Target, a DUF4254 domain-containing protein from Nocardia: MVGGQLLWYARDLAILHERRLVGRGGSIDTRPATVVEIERRRGELVMAIDDWVVRNVPQHRLGATLHTETIGAVIDRLAEASVRAHHALMTLDAHDDLLHSAWHHLAELADAYDDLVRDVLAGRRRLPEW

Starting nanobody (VHH), numbered sequentially along the chain: EVQLQASGGGFVQPGGSLRLSCAASGATFSVLAAGWFRQAPGKEREFVSAIGLNGDGTHYYADSVKGRFTISRDNSKNTVYLQMNSLRAEDTATYYCAWFGELGPGAVFLYWGQGTQVTVSS

Predicted structure:
């Protein structure tokens, strides 16, 4: 669950992950130059998310446990998991075990994200600044 | 804004049955799939079952519930059901429905409903 501006960043990350995963209908070339551009754009989106968090989310300092990833990195992983879960559900190339694994992983990440956000807002956890 | 309401929980003896339902209300958006998760006290949330809302409706069940639980949908009512048979004490949990909205091309956004309590005890 992501709020307004973060939802747009997550959507753009998901688009990049989808392009990387399957190449839409076989029409998108996965040449190395295309992969490099996808990775560069993902990095820009992660940074944009982290900049937004710095501006909009108060950080409590003392007593908070440091989380090892930024919110941008967590949302990037969540976007990838959502793409893999969607792909597994909507195609016939996924084995039942792969479908279970993809959806279980998405649920684990979504739950962990909600817990992280809750803990950060309560001052129990703090985020890396870089 | 979408509101998800899970209902149909309750107290039941081992071997009994319950039928959960989850209705979406509020603003309409593209919904690609729906599923059920559960969380027992002191445990992490566990994936139970999912159903695709497009095409033939791909079904999935966790191994722990296969053969006992059946997921179904009624798209005209924006509702997903979980029929739970042969219930065991280990099925005691808060059951959450999730709807997977379109995040972007080929991706889903997860919406959690309020949970409904299922308690299986003699």
């Amino acid at each position: 669950m992501v709020g307004g501006q973060l939802l747009w960043y997550a959507r753009d990350l998901a688009i990049l992950h989808e392009r990387r995963l399957v190449g839409r209908g076989g029409s998108i070339d996965t040449r190395p130059a295309t992969v490099v551009e996808i990775e560069r754009r993902r990095g820009e989106l992660v940074m944009a998310i982290d900049d937004w968090v710095v501006r909009n989310v108060p950080q409590h300092r003392l007593g908070a446990t440091l989380h090892t990833e930024t919110i941008g990195a967590v949302i990037d992983r969540l976007a990838e998991a959502s793409v893999r879960a969607h792909h597994a559900l909507m195609t016939l190339d996924a084995h039942d075990d792969l479908l279970h694994s993809a959806w279980h992983h998405l649920a684990e990440l979504a739950d962990a994200y909600d817990d992280l956000v809750r803990d950060v807002l309560a001052g129990r956890r703090r985020l890396p600044e870089w | 804004e979408v509101q998800l309401q899970a209902s149909g929980g309750g107290f039941v003896q081992p071997g009994g049955s319950l039928r959960l339902s989850c209705a979406a209300s509020g603003a309409t958006f593209s919904v690609l799939a729906a599923g059920w998760f559960r969380q027992a006290p002191g445990k992490e949330r566990e994936f139970v079952s999912a159903i695709g809302l497009n095409g033939d409706g791909t079904h999935y069940y966790a191994d722990s519930v296969k053969g006992r639980f059946t997921i179904s949908r009624d798209n005209s009512k924006n509702t997903v059901y979980l029929q739970m048979n042969s219930l065991r004490a280990e099925d005691t949990a808060t059951y959450y429905c999730a709807w997977f909205g379109e995040l972007g091309p080929g991706a889903v956004f997860l919406y959690w409903g309020q949970g409904t309590q299922v308690t299986v005890s003699s």

All structures and effects on binding here are computed predictions, not measurements.

## Mutant 1

Q: Consider F to L at position 100, in the binder's CDR3. Does it raise, lower or preserve predicted binding?

A: It raises it greatly, giving a new best design so far. Binder F100 rests against target W103 and L106, whereas L100 keeps W103 and trades L106 for A85 and H86. Binder F47, A50 and A107 also gain contacts with target L99, L89 and R11, respectively. Leucine is smaller but still hydrophobic, which may let the nanobody settle better against these helices.

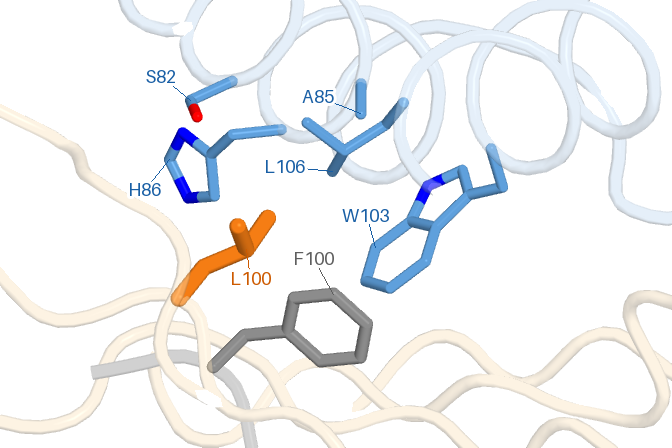
F to L at position 100 near target A85, H86 and W103, with the old side chain gray, the new one orange and target residues blue. In every panel, a dashed line is a polar contact in that particular model; the description keeps to bonds found in a majority of the models.

## Mutant 2

Q: With A to L at position 34 (CDR1) and L to F at position 100, is binding expected to be tighter or looser than for the best design so far?

A: Much looser, and no reliable pose emerges. Binder A34 only grazed target W103, so leucine may lack room there. The other mutation undoes the previous gain, however, so the effect of L34 alone is unknown.

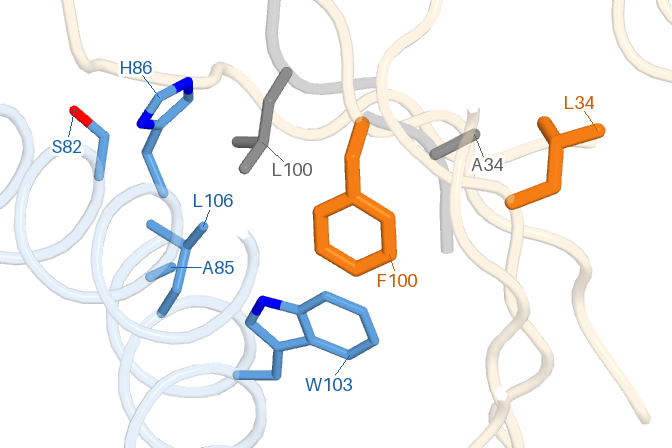
A to L at position 34 and L to F at position 100, near target H86, W103 and L106.

## Mutant 3

Q: Characterise the outcome of G to M at position 35 (CDR1) with T to I at position 58 (CDR2).

A: Predicted binding is severely impaired. Binder G35 lay at the edge of target W103, and binder T58 leaned on target L89. The mutant cannot be placed with confidence. Methionine may crowd a spot suited to glycine, but either mutation could be responsible.

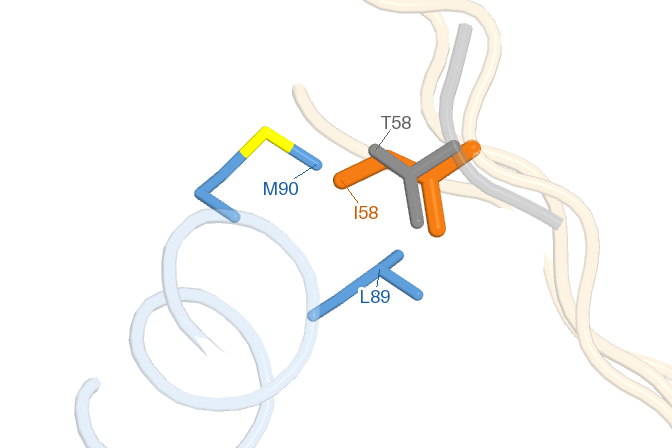
T to I at position 58, overlaid on the earlier pose beside target L89 and M90.

## Mutant 4

Q: Claim: A to L at position 50 (CDR2) with G to L at position 106 (CDR3) leaves predicted binding about the same. True or false?

A: False; it is far weaker, with no dependable pose. Binder A50 fitted against target L89 and W103, while binder G106 skimmed target A14, I15 and E18. Leucine may be too bulky at either site, and losing glycine may restrict the loop.

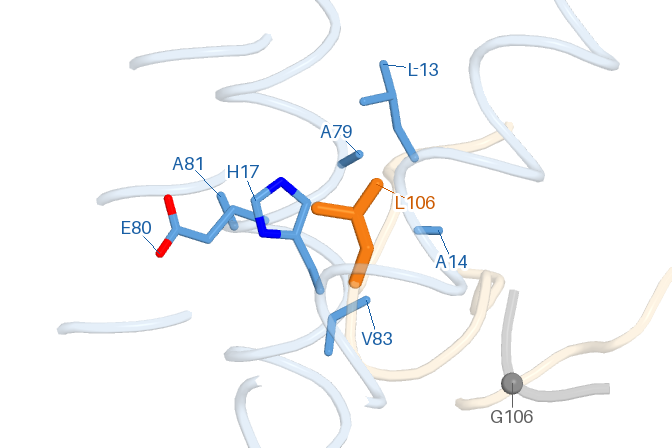
G to L at position 106, overlaid on the earlier pose near target A14, H17 and A79.

## Mutant 5

Q: Consider A to L at position 50 with L to F at position 103 (CDR3). Does predicted binding rise, fall or hold?

A: It falls sharply. Binder L103 lay along target L7 and R11, and the new pose is too uncertain to interpret. Sharing L50 with the previous mutant suggests crowding near target L89 and W103, though it does not clear binder F103.

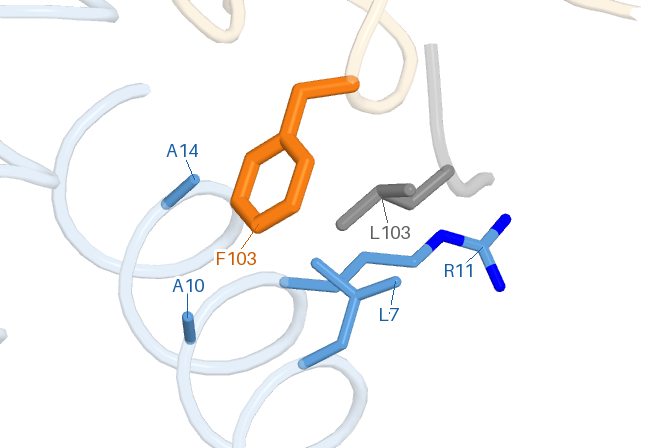
L to F at position 103, near target L7, A10, R11 and A14.

## Mutant 6

Q: Should V to P at position 108 with F to Y at position 109, both in CDR3, make binding tighter or looser?

A: Tighter, by prediction, and both are carried forward. Binder V108 touched target H86, while P108 meets target Y113. Binder Y109 keeps the ring's contacts with target A10, L78 and A79, adds S82 and hydrogen-bonds to the A10 backbone. Binder L110 also gains target A107 and A110, though some packing elsewhere is lost. A stiffer loop or the new hydrogen bond could explain the gain.

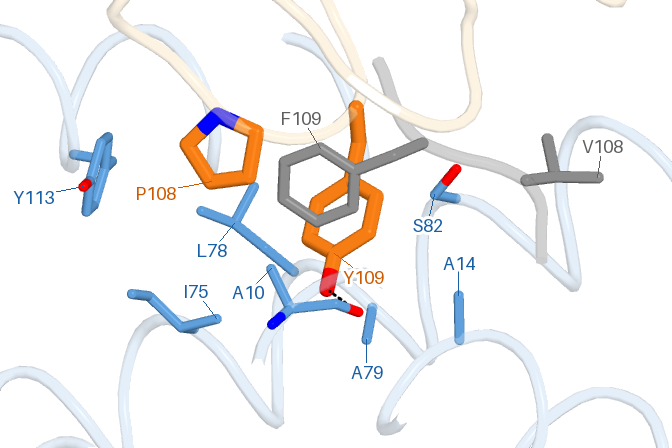
V to P at position 108 and F to Y at position 109, with target A10, L78, S82 and Y113.

## Mutant 7

Q: Characterise the outcome of L to F at position 100 with E to M at position 102 (CDR3).

A: Modelled binding is greatly impaired, and no trustworthy pose remains. Binder L100 nestled among target S82, H86 and W103, and binder E102 formed a salt bridge with target R11. Uncharged methionine cannot keep that bridge, and phenylalanine has already fared worse at 100, so both may contribute.

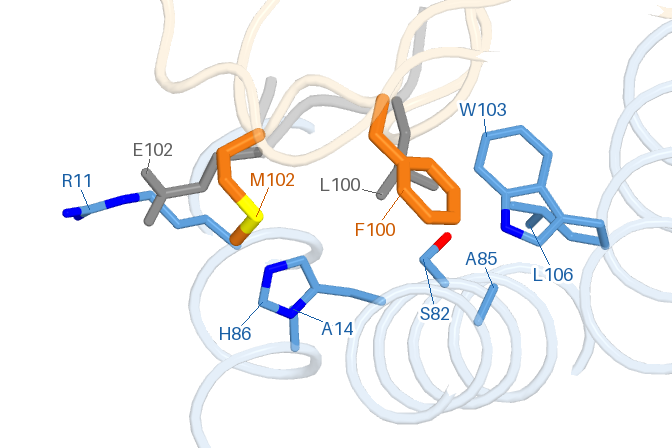
L to F at position 100 and E to M at position 102, with target R11, H86 and W103.

## Mutant 8

Q: Claim: a mutant with L to A at position 110 and Y to F at position 111, both in CDR3, matches the best design so far. True or false?

A: False; it is predicted to bind better, and both mutations stay. Binder L110 touched target L106, A107 and A110. In a shifted pose, the alanine keeps L106 and makes a backbone hydrogen bond to target S82. Binder Y111 had no consistent partner, but F111 meets target L7. The smaller residue may let the backbone approach, or the less polar ring may suit L7.

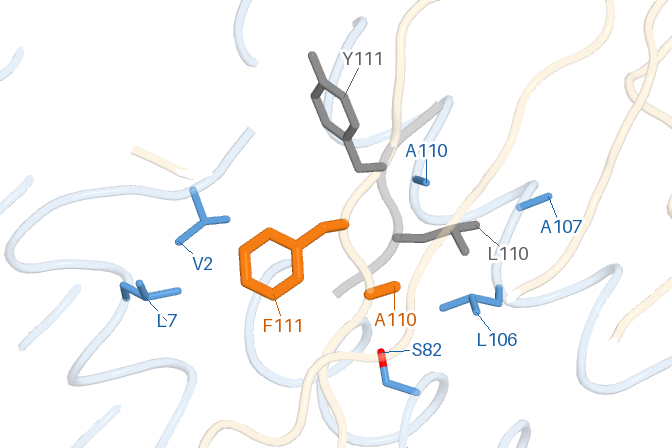
L to A at position 110 and Y to F at position 111, with target L7, S82 and L106.

## Mutant 9

Q: Consider Y to F at position 109 with A to I at position 110. Does this raise, lower or preserve predicted binding?

A: It raises it, making this the best design so far. Either ring at binder 109 touches target V2, A10, I75, L78 and A79. Binder I110 retains the contact with target L106 and the backbone bond to target S82, while binder W112 loses L106. These contacts do not explain the gain, though both mutations add hydrophobicity in a largely nonpolar site.

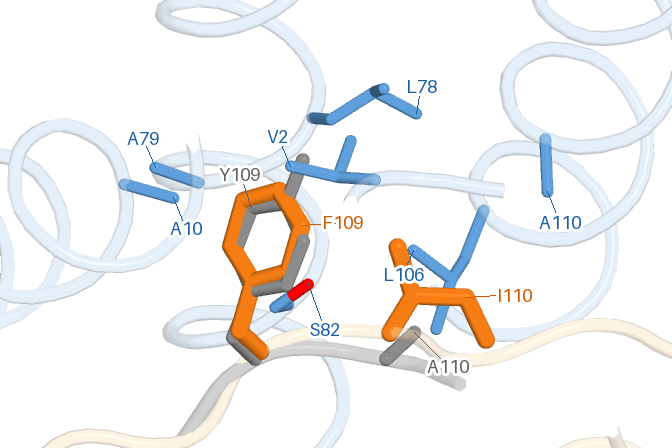
Y to F at position 109 and A to I at position 110, with target A10, L78, S82 and L106.

## Mutant 10

Q: Would G to V at position 35 with F to V at position 109 bind more tightly or more loosely than the best design so far?

A: Far more loosely in the prediction, which finds no convincing pose. Valine probably cannot fill the pocket that binder F109 occupied among target V2, A10, I75, L78 and A79. Enlarging binder G35 beside target W103 may also hurt.

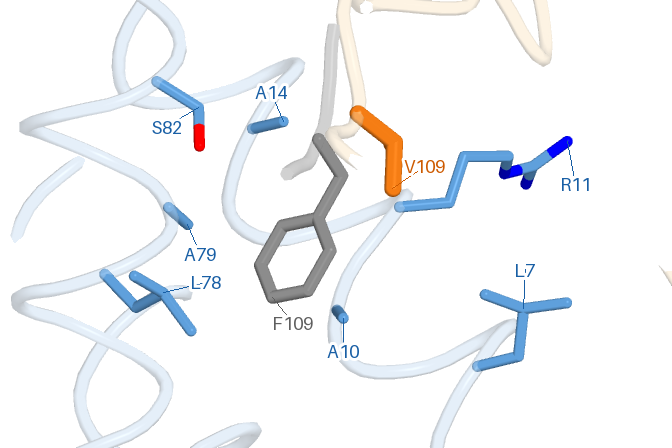
F to V at position 109, near target A10, L78 and A79.

## Mutant 11

Q: Characterise the outcome of A to Y at position 33, in CDR1.

A: Predicted binding is impaired. Binder A33 touched target W103, and tyrosine reaches H86 and L89 as well. Yet binder A50 loses target L89, binder L100 loses target W103, and binder A107 loses target A14. The large ring seems to win its contacts by displacing well-seated neighbours.

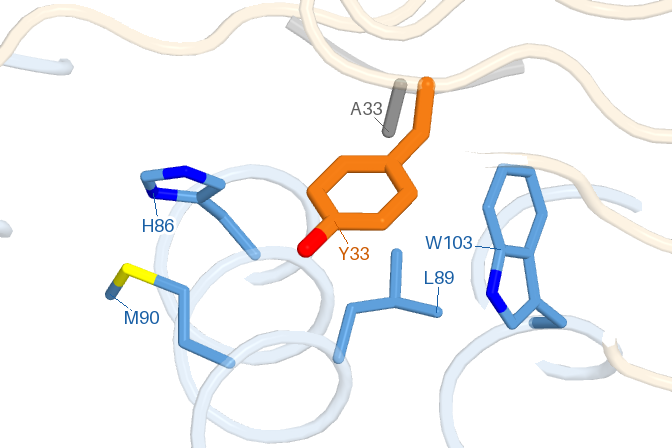
A to Y at position 33, with target H86, L89, M90 and W103.

## Mutant 12

Q: Claim: A to Y at position 50 with F to I at position 109 preserves predicted binding. True or false?

A: False; it is much weaker. Binder Y50 adds target L99 to alanine's partners, L89 and W103. Binder I109 keeps target A10 but exchanges V2, I75, L78 and A79 for R11 and A14. Vacating that hydrophobic pocket is a plausible cost, as is bulk at binder position 50.

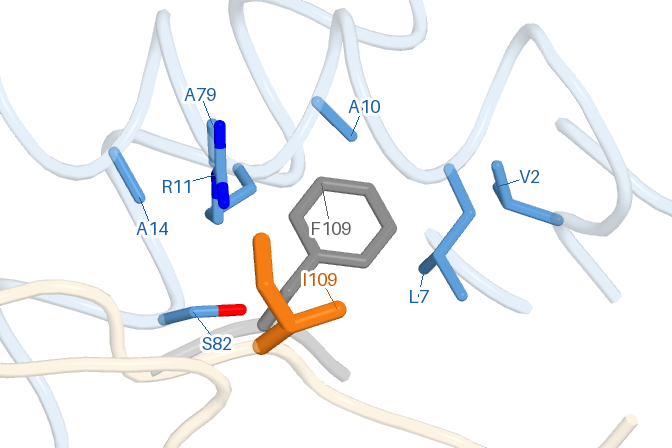
F to I at position 109, near target V2, A10, R11 and A14.

## Mutant 13

Q: Consider H to Y at position 59 (CDR2) with F to L at position 109. Does computed binding rise, fall or hold?

A: It falls. Either residue at binder 59 merely brushes target A94. Binder L109 holds target A10 and A79 but loses V2, I75 and L78, and a new hydrogen bond from binder Q39 to target D111 apparently does not compensate. The missing ring is the likelier cause, though it is not tested alone.

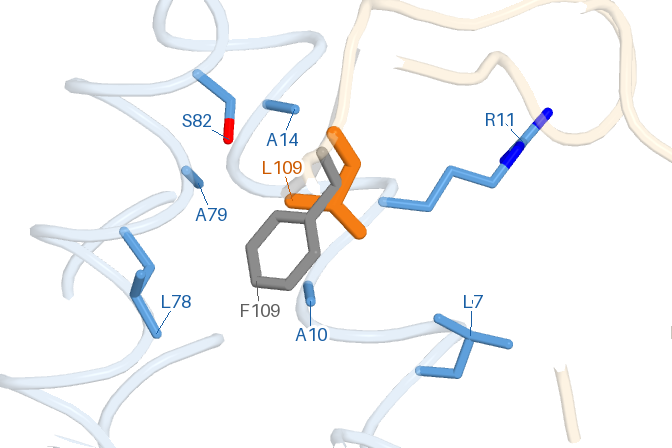
F to L at position 109, near target A10, L78 and A79.

## Mutant 14

Q: With G to V at position 52 (CDR2) and L to Q at position 103, is binding expected to tighten or loosen?

A: To loosen greatly. Binder V52 presses on target L89 and M90, which glycine hardly reached. Binder Q103 still touches target R11 but loses leucine's backbone hydrogen bond to it and the contact with target L7. Binder F109 also loses target V2. Polar glutamine may anchor CDR3 less well, or valine may crowd the interface.

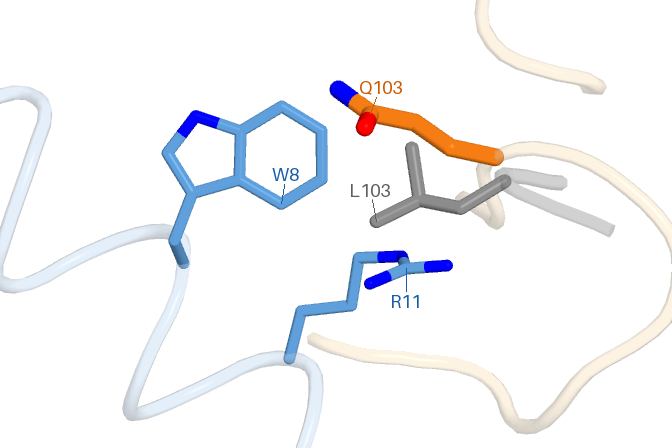
L to Q at position 103 near target W8 and R11, with the old binder overlaid on the new pose.

## Mutant 15

Q: Characterise the outcome of I to L at position 51 (CDR2) with L to D at position 100.

A: Predicted binding is severely impaired, leaving the pose uncertain. Binder I51 scarcely met target L89, whereas binder L100 sat among target S82, A85, H86 and W103. Burying a charge there probably costs more than the conservative swap at 51, although the effects are not separated.

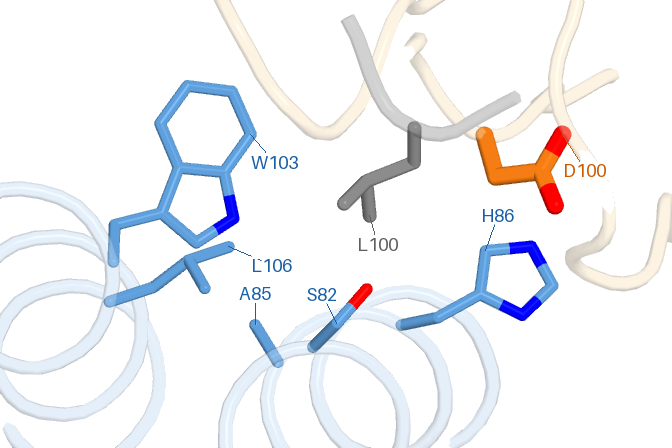
L to D at position 100, with target S82, A85, H86 and W103.

## The resulting design

The best design overall is mutant 9: EVQLQASGGGFVQPGGSLRLSCAASGATFSVLAAGWFRQAPGKEREFVSAIGLNGDGTHYYADSVKGRFTISRDNSKNTVYLQMNSLRAEDTATYYCAWLGELGPGAPFIFWGQGTQVTVSS

It is predicted to bind far better than the start, with a confidently modelled interface. It carries F to L at position 100, V to P at position 108, L to I at position 110 and Y to F at position 111.

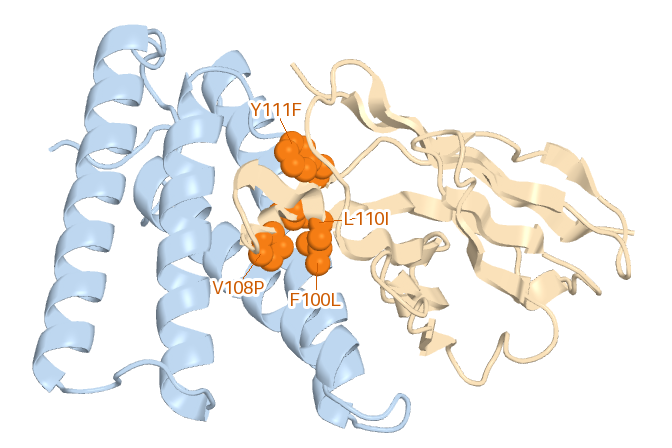
The final complex, with the target pale blue, the binder pale orange and side chains that differ from the start as orange spheres.

The predictions favor a hydrophobic CDR3 whose side chains fit their sites. The clearest evidence is for leucine at binder 100, against target S82, A85, H86 and W103. They also favor an aromatic ring at binder 109, in the pocket of target V2, A10, I75, L78 and A79. Binder P108 ends up on target V83 and H86, I110 on target L106 with a backbone bond to S82, and F111 on target L7. Binder E102 and L103 appear worth keeping beside target R11. All but the preference at 100 rest on paired mutations.

Around target L89 and W103, the predictions favor small residues at binder 33 and, less certainly, at 34, 35, 50 and 52, alongside the framework contacts of F37, F47 and Y60. They disfavor extra bulk at those small positions even when it adds contacts, phenylalanine or aspartate at 100, and an aliphatic replacement for the ring at 109.